The target was a DUF5678 domain-containing protein from a candidate division TA06 bacterium; the chain used may be only one domain of it. Its site combined two helical stretches with neighboring strands and loops, offering hydrophobic side chains, an acidic patch and several basic residues. The binder was a nanobody, numbered here sequentially along its chain.

Target sequence: MAKPTTTKIPGALLDELTAASIDDPKWLAENYSALVRRYPDQFVAVFNKKVVGSHRDISELMRLVDRRLPRVSKLVSTEYLTSKKATVIL

Starting nanobody: EVQLVESGGGLVRAGGSLRLSCAASLRTSTYDIIIMGWFRQDPGKEREFVAAIRWNSGYTSYPDSVKGRFTISKDNARNAVYLQMNNLKPEDTAVYYCAVLAYSDSGSPPEVYWGQGTQVTVSS

Predicted complex (target, then binder):
Amino acid sequence: MAKPTTTKIPGALLDELTAASIDDPKWLAENYSALVRRYPDQFVAVFNKKVVGSHRDISELMRLVDRRLPRVSKLVSTEYLTSKKATVIL
Amino acid sequence: EVQLVESGGGLVRAGGSLRLSCAASLRTSTYDIIIMGWFRQDPGKEREFVAAIRWNSGYTSYPDSVKGRFTISKDNARNAVYLQMNNLKPEDTAVYYCAVLAYSDSGSPPEVYWGQGTQVTVSS
């Protein structure tokens, strides 16, 4: 019978996870507008093309990420999502 | 909480084929699978990576020892993966374990869940 267990992530899966995370900054940029609509005026942390945390305070966000993604928290991509329109300076 | 149901192991002659199946049973829709895969283990040795599929992208990965012979595939609707094993060799004899790396809910770290294993025996 298969059972749910908490175990260390095997090195091979960590390697796959690291490779998957390399594209997260690009994914975040490509999805910025949609993310702003869902998480306006706050930081988000993205991991494997998913939002894994959001918070107005970057220090609190990183605390959440460290708790949720032990051993791999350094792989997240973070960004501040502003609902304000950018001012163009020429 | 994730439960894994494995099937498809058995005895096969060298050069033969076998197809393993593994379905993940998730308690809630808030579980997100990150990676599903297969490992195998000989008695007295550590588990050896065999195949993985990244759930969102569908990218697959294999070690050189099985590349070209084994194919992992997925069924998103069933939260299931399959391992097609072709041109089996006696060296492929092992207990095969399904593994799921999943994000279980808000505030919980991603965890690896293992099946009970299924025996694959390849005779000469």

At the outset, the nanobody's CDR1 and CDR2 gathered around the target's Glu16, Leu17 and Asn48, CDR3 reached Ile9 and the stretch from Arg68 to Pro70, and framework aromatics covered Pro10, Ala12 and Leu13. Every structure and every verdict on binding came from computation, and none from measurement. Each variant was built on, and compared with, the best design so far, called the incumbent.

The first variant combined Ile34Phe in CDR1 with Arg54Ser in CDR2. Ile34 had rested on the target's Leu17 and Asn48, while Arg54 had formed a salt bridge with Glu16 and touched Ala19 and Ala20. Computed binding went up sharply, and both mutations were kept. Phe34 contacted Leu17, Phe47 and Leu69, Ser54 hydrogen-bonded to Glu16, and the binder's Ala52 and Tyr59 also met that glutamate. Fuller hydrophobic packing and a closer approach of CDR2 were plausible causes, though their shares could not be separated.

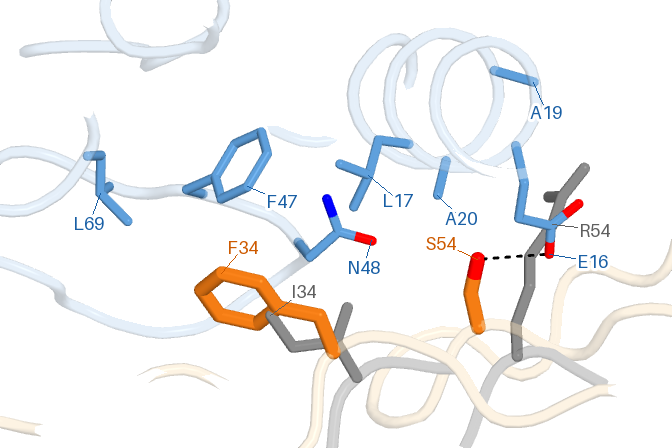
Ile34Phe and Arg54Ser, with old side chains in gray, new ones in orange, and target residues including Glu16, Leu17 and Phe47 in blue. The close-ups each come from a single predicted structure, whose polar contacts are dashed; the text goes by what most predictions agree on, which may be fewer bonds.

Ser54Leu replaced the serine that now hydrogen-bonded to the target's Glu16. The variant was far less likely to bind, by the model, and no reliable pose emerged. Leucine could offer the carboxylate neither a hydroxyl nor a positive charge, and its bulk may have crowded the helix.

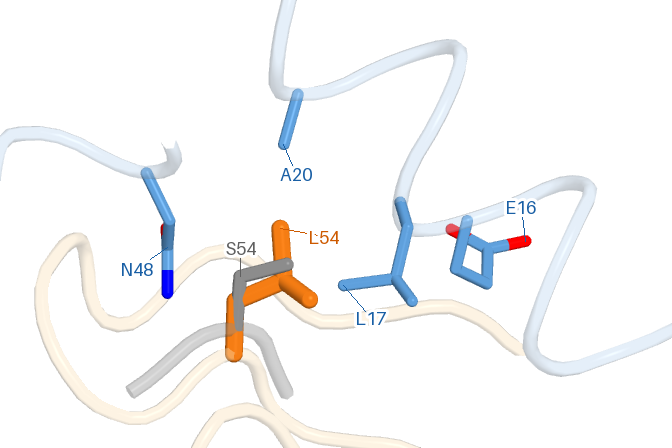
Ser54Leu beside the target's Glu16, Leu17, Ala20 and Asn48.

In CDR3, Tyr103Trp altered a residue that hydrogen-bonded to the target's Arg68 and lay against Arg68 and Leu69. The mutation was predicted to be neutral and was not kept. Tryptophan retained both neighbors and reached Val52, so added surface may have offset the lost hydrogen bond.

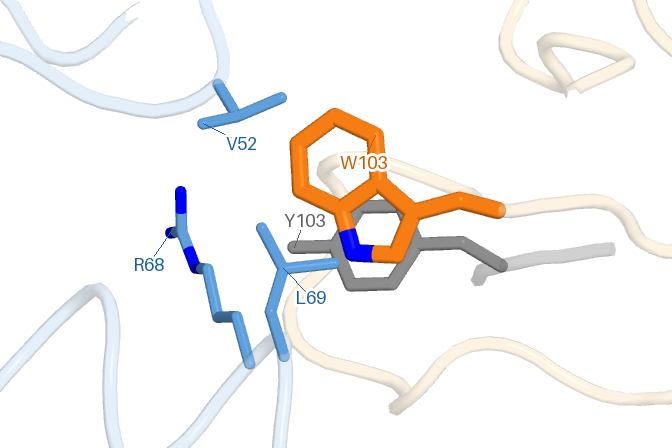
Tyr103Trp with the target's Val52, Arg68 and Leu69.

Ala52Arg in CDR2 was paired with Val112Met in CDR3. The alanine had sat against the target's Glu16, and the valine against Ile9 and Leu13. Computed binding fell steeply, leaving no dependable structure. Although arginine complements glutamate in charge, it may not have fitted a space occupied by a methyl group; the longer methionine could also have been responsible.

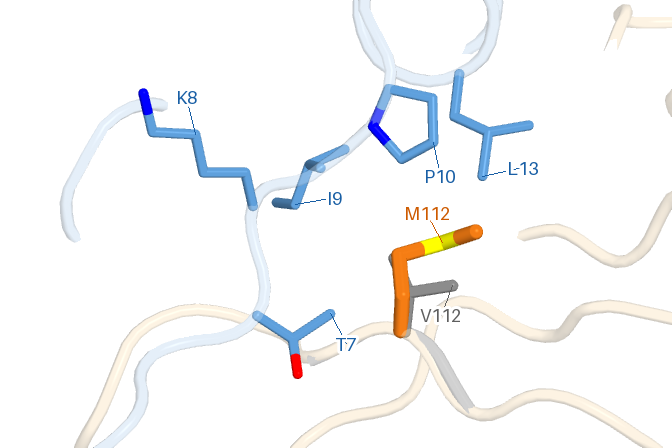
Val112Met near the target's Ile9, Pro10 and Leu13, with the variant laid onto the earlier design's pose.

Another variant joined the reversion Phe34Ile to Asn56Ser in CDR2. Phe34 had contacted the target's Leu17, Phe47 and Leu69, and Asn56 had hydrogen-bonded to the backbone of Asn48. The pair was predicted to be strongly deleterious, and the model could not place the nanobody with confidence. Poorer filling of the hydrophobic patch was one explanation, but this variant alone could not exclude the serine.

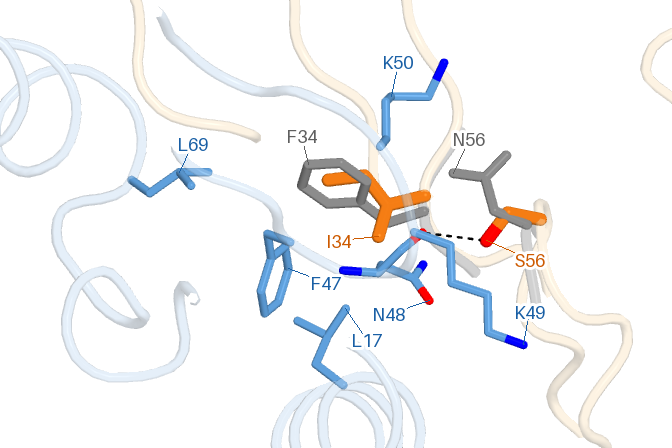
Phe34Ile and Asn56Ser among the target's Leu17, Phe47, Asn48 and Leu69.

Tyr103Phe removed only the hydroxyl from the tyrosine that met the target's Arg68 and Leu69. This variant was predicted to bind more tightly and became the incumbent. The ring now lay among Leu17, Leu69, Pro70 and Val72, while the binder's Asp32 gained a salt bridge to Arg68. Lacking the polar group that both tyrosine and tryptophan carry, phenylalanine could probably settle more readily into this nonpolar hollow.

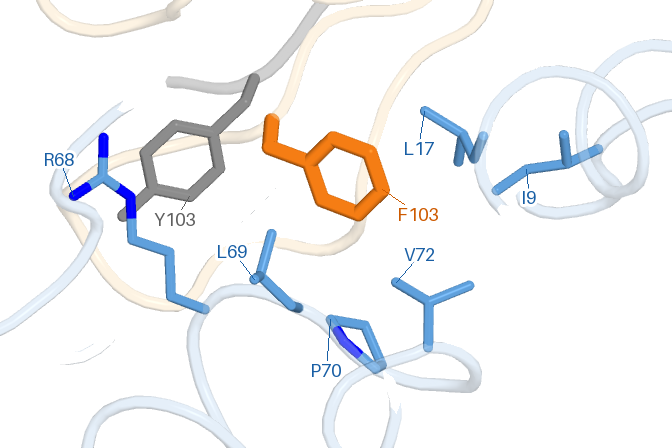
Tyr103Phe with the target's Leu17, Arg68, Leu69, Pro70 and Val72.

Asp32Trp in CDR1 came with Tyr59Asn in CDR2. Besides pairing with the target's Arg68, Asp32 had touched Lys50; Tyr59 had covered Glu16, Ala19 and Ala20. Together the mutations were expected to hurt, and they were dropped. Trp32 lay against Lys50, Val52 and Arg68, and Asn59 hydrogen-bonded to Glu16, but the binder's Ser54 lost its backbone hydrogen bond to that residue. The new contacts apparently did not repay the loss of a charge pair and of aromatic cover on the helix.

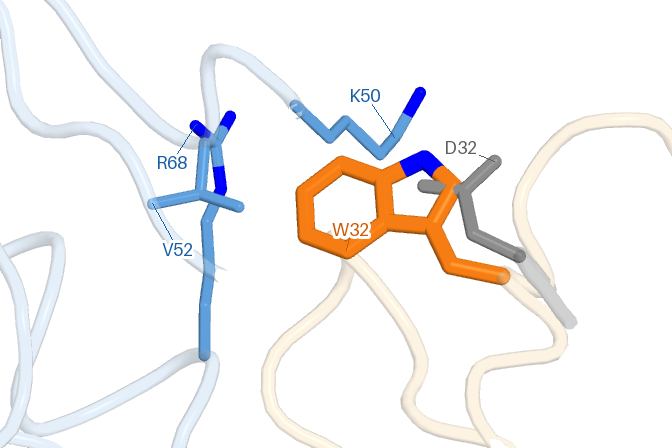
Asp32Trp beside the target's Lys50, Val52 and Arg68.

Ser57Ile changed a CDR2 residue resting on the target's Lys49. The model judged binding much less likely and offered no trustworthy pose. A branched, nonpolar side chain may have crowded the polar target loop or distorted the turn of CDR2.

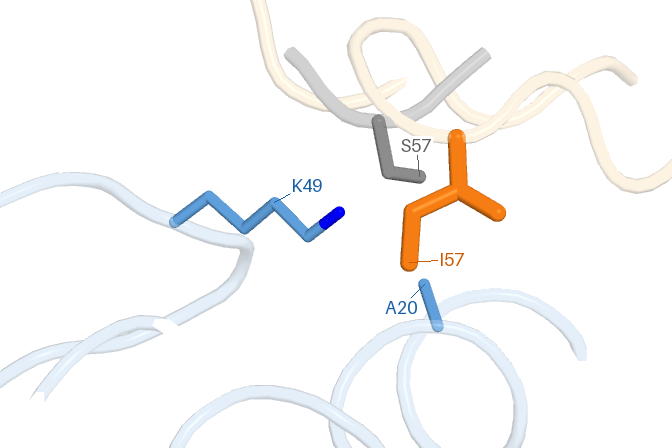
Ser57Ile near the target's Ala20 and Lys49.

Phe34Leu and Ser54Thr were tested together. In the incumbent, Phe34 touched the target's Leu17, Phe47, Asn48 and Lys50, and Ser54 hydrogen-bonded to Glu16. Computed binding stayed about level, so neither was adopted. Leu34 kept only Leu17, Thr54 leaned on Glu16 and Ala20 without the hydrogen bonds, and the binder's Asp32 lost its bridge to Arg68. Extra contacts from the binder's Phe103 to Val52 and Arg68 may have compensated. In this combination, at least, position 34 did not need a ring.

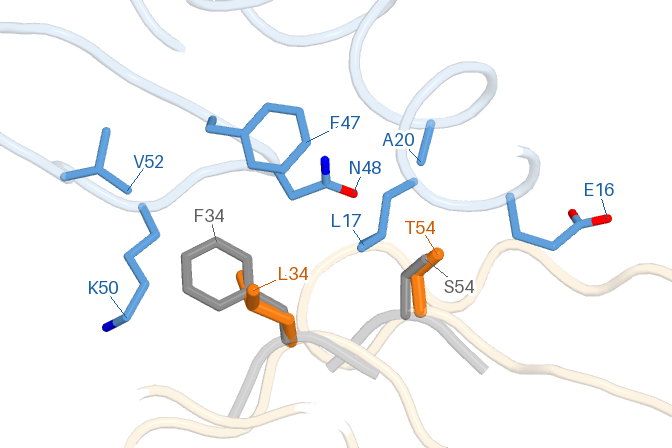
Phe34Leu and Ser54Thr with the target's Glu16, Leu17, Ala20 and Phe47.

Tyr59Gln was combined with Asp105Ser in CDR3. The tyrosine had lain across the target's Glu16, Ala19 and Ala20, whereas the aspartate only grazed Arg68. The variant was predicted to bind far more weakly. Gln59 scarcely reached the helix, Ser105 remained peripheral, and the binder's Ser54 again lost its backbone hydrogen bond to Glu16. As with Tyr59Asn, the missing ring was a likely cause, although removing a negative charge near Arg68 may have contributed.

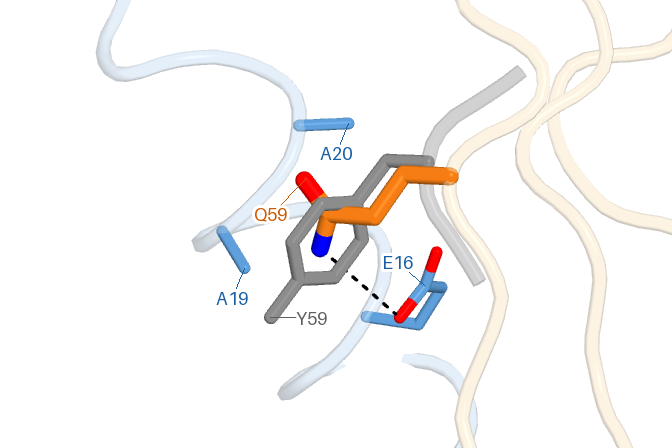
Tyr59Gln opposite the target's Glu16, Ala19 and Ala20.

Asp32Leu altered, on its own, the aspartate that touched the target's Lys50 and paired with Arg68. Computed binding went down markedly. Leucine still touched Lys50 but could form no salt bridge, and the binder's Phe34 lost contact with that lysine. A carboxylate seemed better suited to these basic surroundings, even though the bridge itself had been dispensable in the Phe34Leu and Ser54Thr variant.

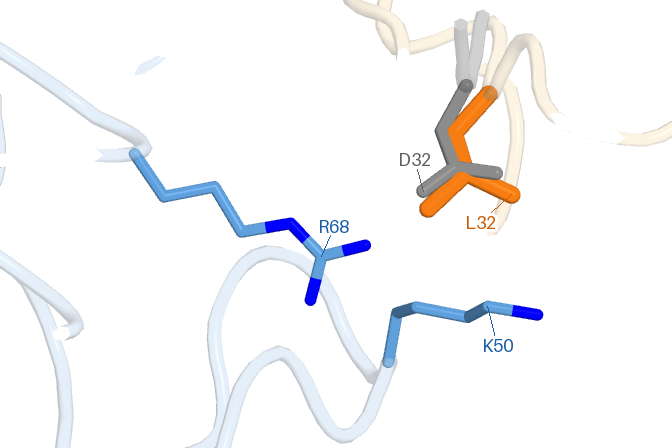
Asp32Leu with the target's Lys50 and Arg68.

Ile35Val shortened a CDR1 side chain that met the target's Leu13, Glu16 and Leu17. The mutation was predicted to be beneficial and was carried forward. Valine gave up Leu13 but kept Glu16 and Leu17. The binder's Phe34 traded Asn48 and Lys50 for Leu69, while its Asn56 gained a hydrogen bond to the backbone of Lys49 and a contact with Lys50. Trimming a methyl group may have let the neighboring loops seat more comfortably.

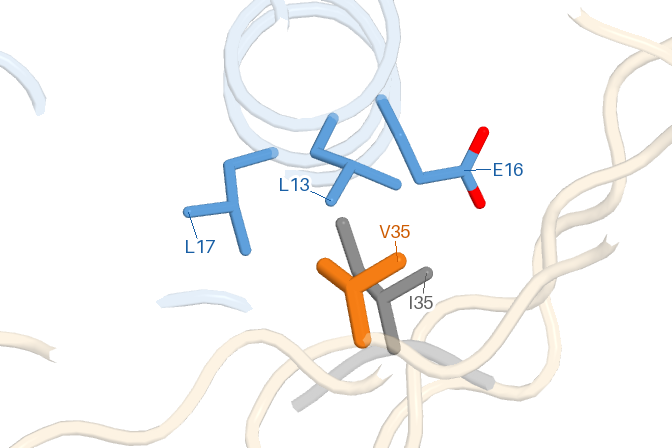
Ile35Val against the target's Leu13, Glu16 and Leu17.

Pro110Leu replaced a CDR3 proline lying on the target's Ile9 and Pro70. By the model, binding was about as likely as before, and the incumbent stood. Leu110 touched Leu69 and made a backbone-to-backbone hydrogen bond with Arg68, while the binder's Asp32 switched its salt bridge from Arg68 to Lys50. One set of contacts appeared to have been exchanged for another of similar worth.

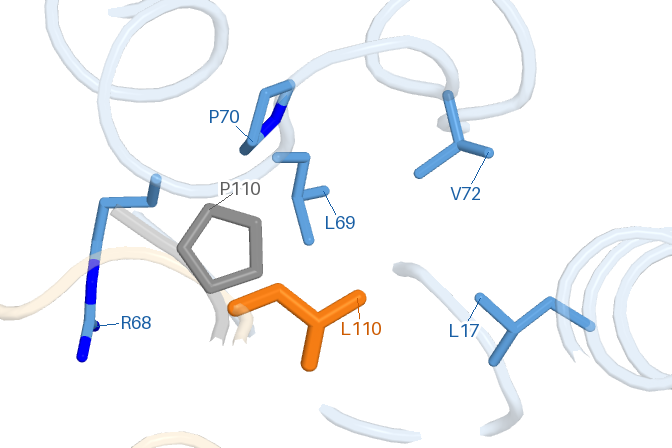
Pro110Leu near the target's Arg68, Leu69 and Pro70, with the old binder laid onto the new pose.

Pro110Leu was then coupled with Ser106His, also in CDR3, where the serine had only brushed the target's Arg67. This pair, too, was predicted to be neutral. Leu110 repeated its contacts with Arg68 and Leu69, and His106 barely reached Arg68, suggesting that position 106 lay too far out to matter much.

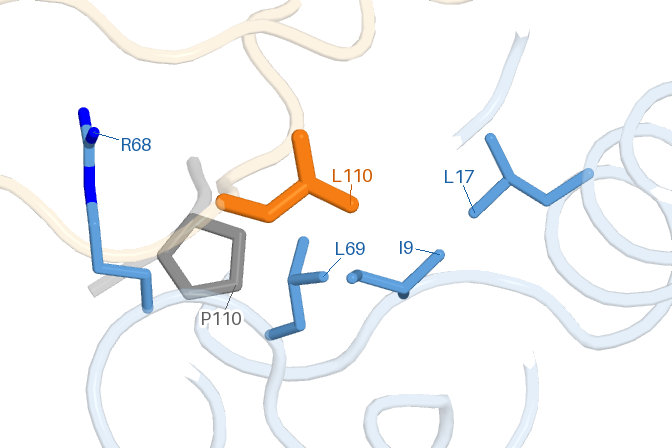
Pro110Leu near the target's Ile9, Arg68 and Leu69, with the old binder laid onto the new pose.

Ser106His was also tried with Asn56Ser. While Ser106 was marginal, Asn56 hydrogen-bonded to the backbone of the target's Asn48 and Lys49 and touched Lys50. Computed binding hardly moved, and the pair was set aside. Ser56 reproduced the asparagine's contacts, presumably because a hydroxyl could serve the same backbone groups, and His106 found no lasting partner.

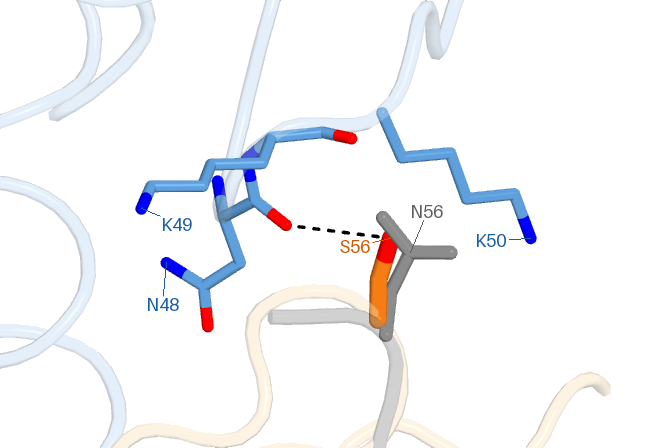
Asn56Ser beside the target's Asn48, Lys49 and Lys50.

Asn56Ser alone tested the same contacts with the target's Asn48, Lys49 and Lys50. It was expected neither to help nor to hurt, and asparagine stayed. This time serine touched Lys50 without the hydrogen bonds, so those seemed dispensable. That tolerance pointed to Phe34Ile as the likelier cause of the earlier predicted loss when the two were paired, although the background had since changed.

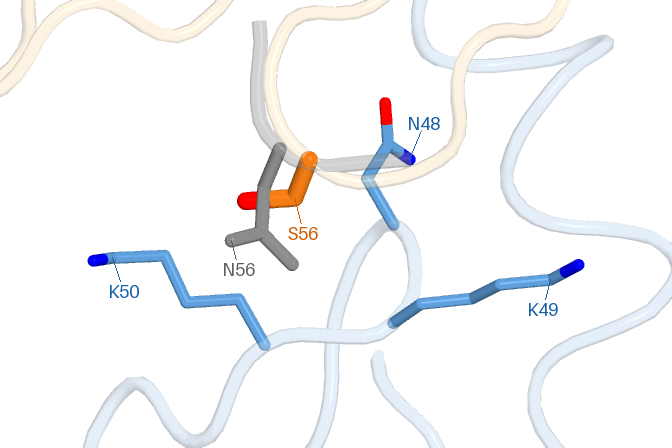
Asn56Ser alone, with the target's Asn48, Lys49 and Lys50.

Ala52Tyr was paired with Pro109Ser in CDR3. Ala52 sat against the target's Glu16, while Pro109 had no stable contact. The variant was predicted to be severely deleterious and yielded no credible pose. As with Ala52Arg, a large residue may have lacked room against the helix, but neither was tested alone, and losing the proline could have loosened CDR3.

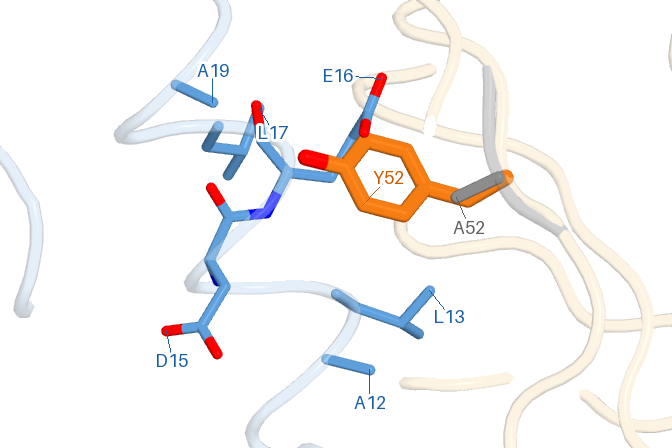
Ala52Tyr near the target's Leu13, Asp15 and Glu16, with the variant laid onto the earlier design's pose.

The best design overall carried Ile34Phe, Ile35Val, Arg54Ser and Tyr103Phe. It was predicted to bind far more tightly than the starting nanobody, with a confidently modelled interface.

Final nanobody: EVQLVESGGGLVRAGGSLRLSCAASLRTSTYDIFVMGWFRQDPGKEREFVAAISWNSGYTSYPDSVKGRFTISKDNARNAVYLQMNNLKPEDTAVYYCAVLAFSDSGSPPEVYWGQGTQVTVSS

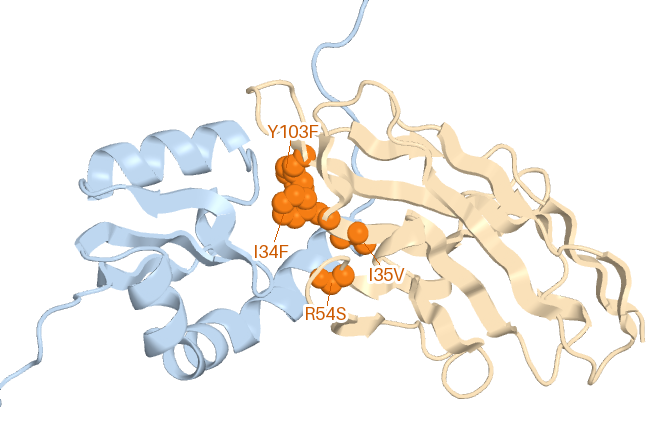
The whole final complex, with the target in pale blue, the binder in pale orange and the side chains that differ from the start as orange spheres.

The predictions favored a hydrophobic center around the target's Leu17. Phenylalanine at binder position 34 reached Phe47 and Leu69, phenylalanine at 103 reached Pro70 and Val72, and valine was preferred to isoleucine at 35. The binder's Phe39, Phe49, Leu101, Val112 and Trp114 covered the target's stretch from Ile9 to Leu13 in the final model, though their individual importance was not established.

Around the target's Glu16, the model favored compact side chains, alanine at binder position 52 and serine at 54, with tyrosine at 59 covering the adjoining helix. At the basic rim, it favored aspartate at 32, within reach of the target's Lys50 or Arg68, and serine at 57. Binder positions 56, 106 and 110 tolerated the alternatives tried. The clearest things to avoid, by these predictions, were aliphatic replacements for the polar residues at 32, 54 and 57. Bulk at 52, a return to isoleucine at 34 and loss of the ring at 59 also looked unfavorable, on the less certain evidence of paired mutations.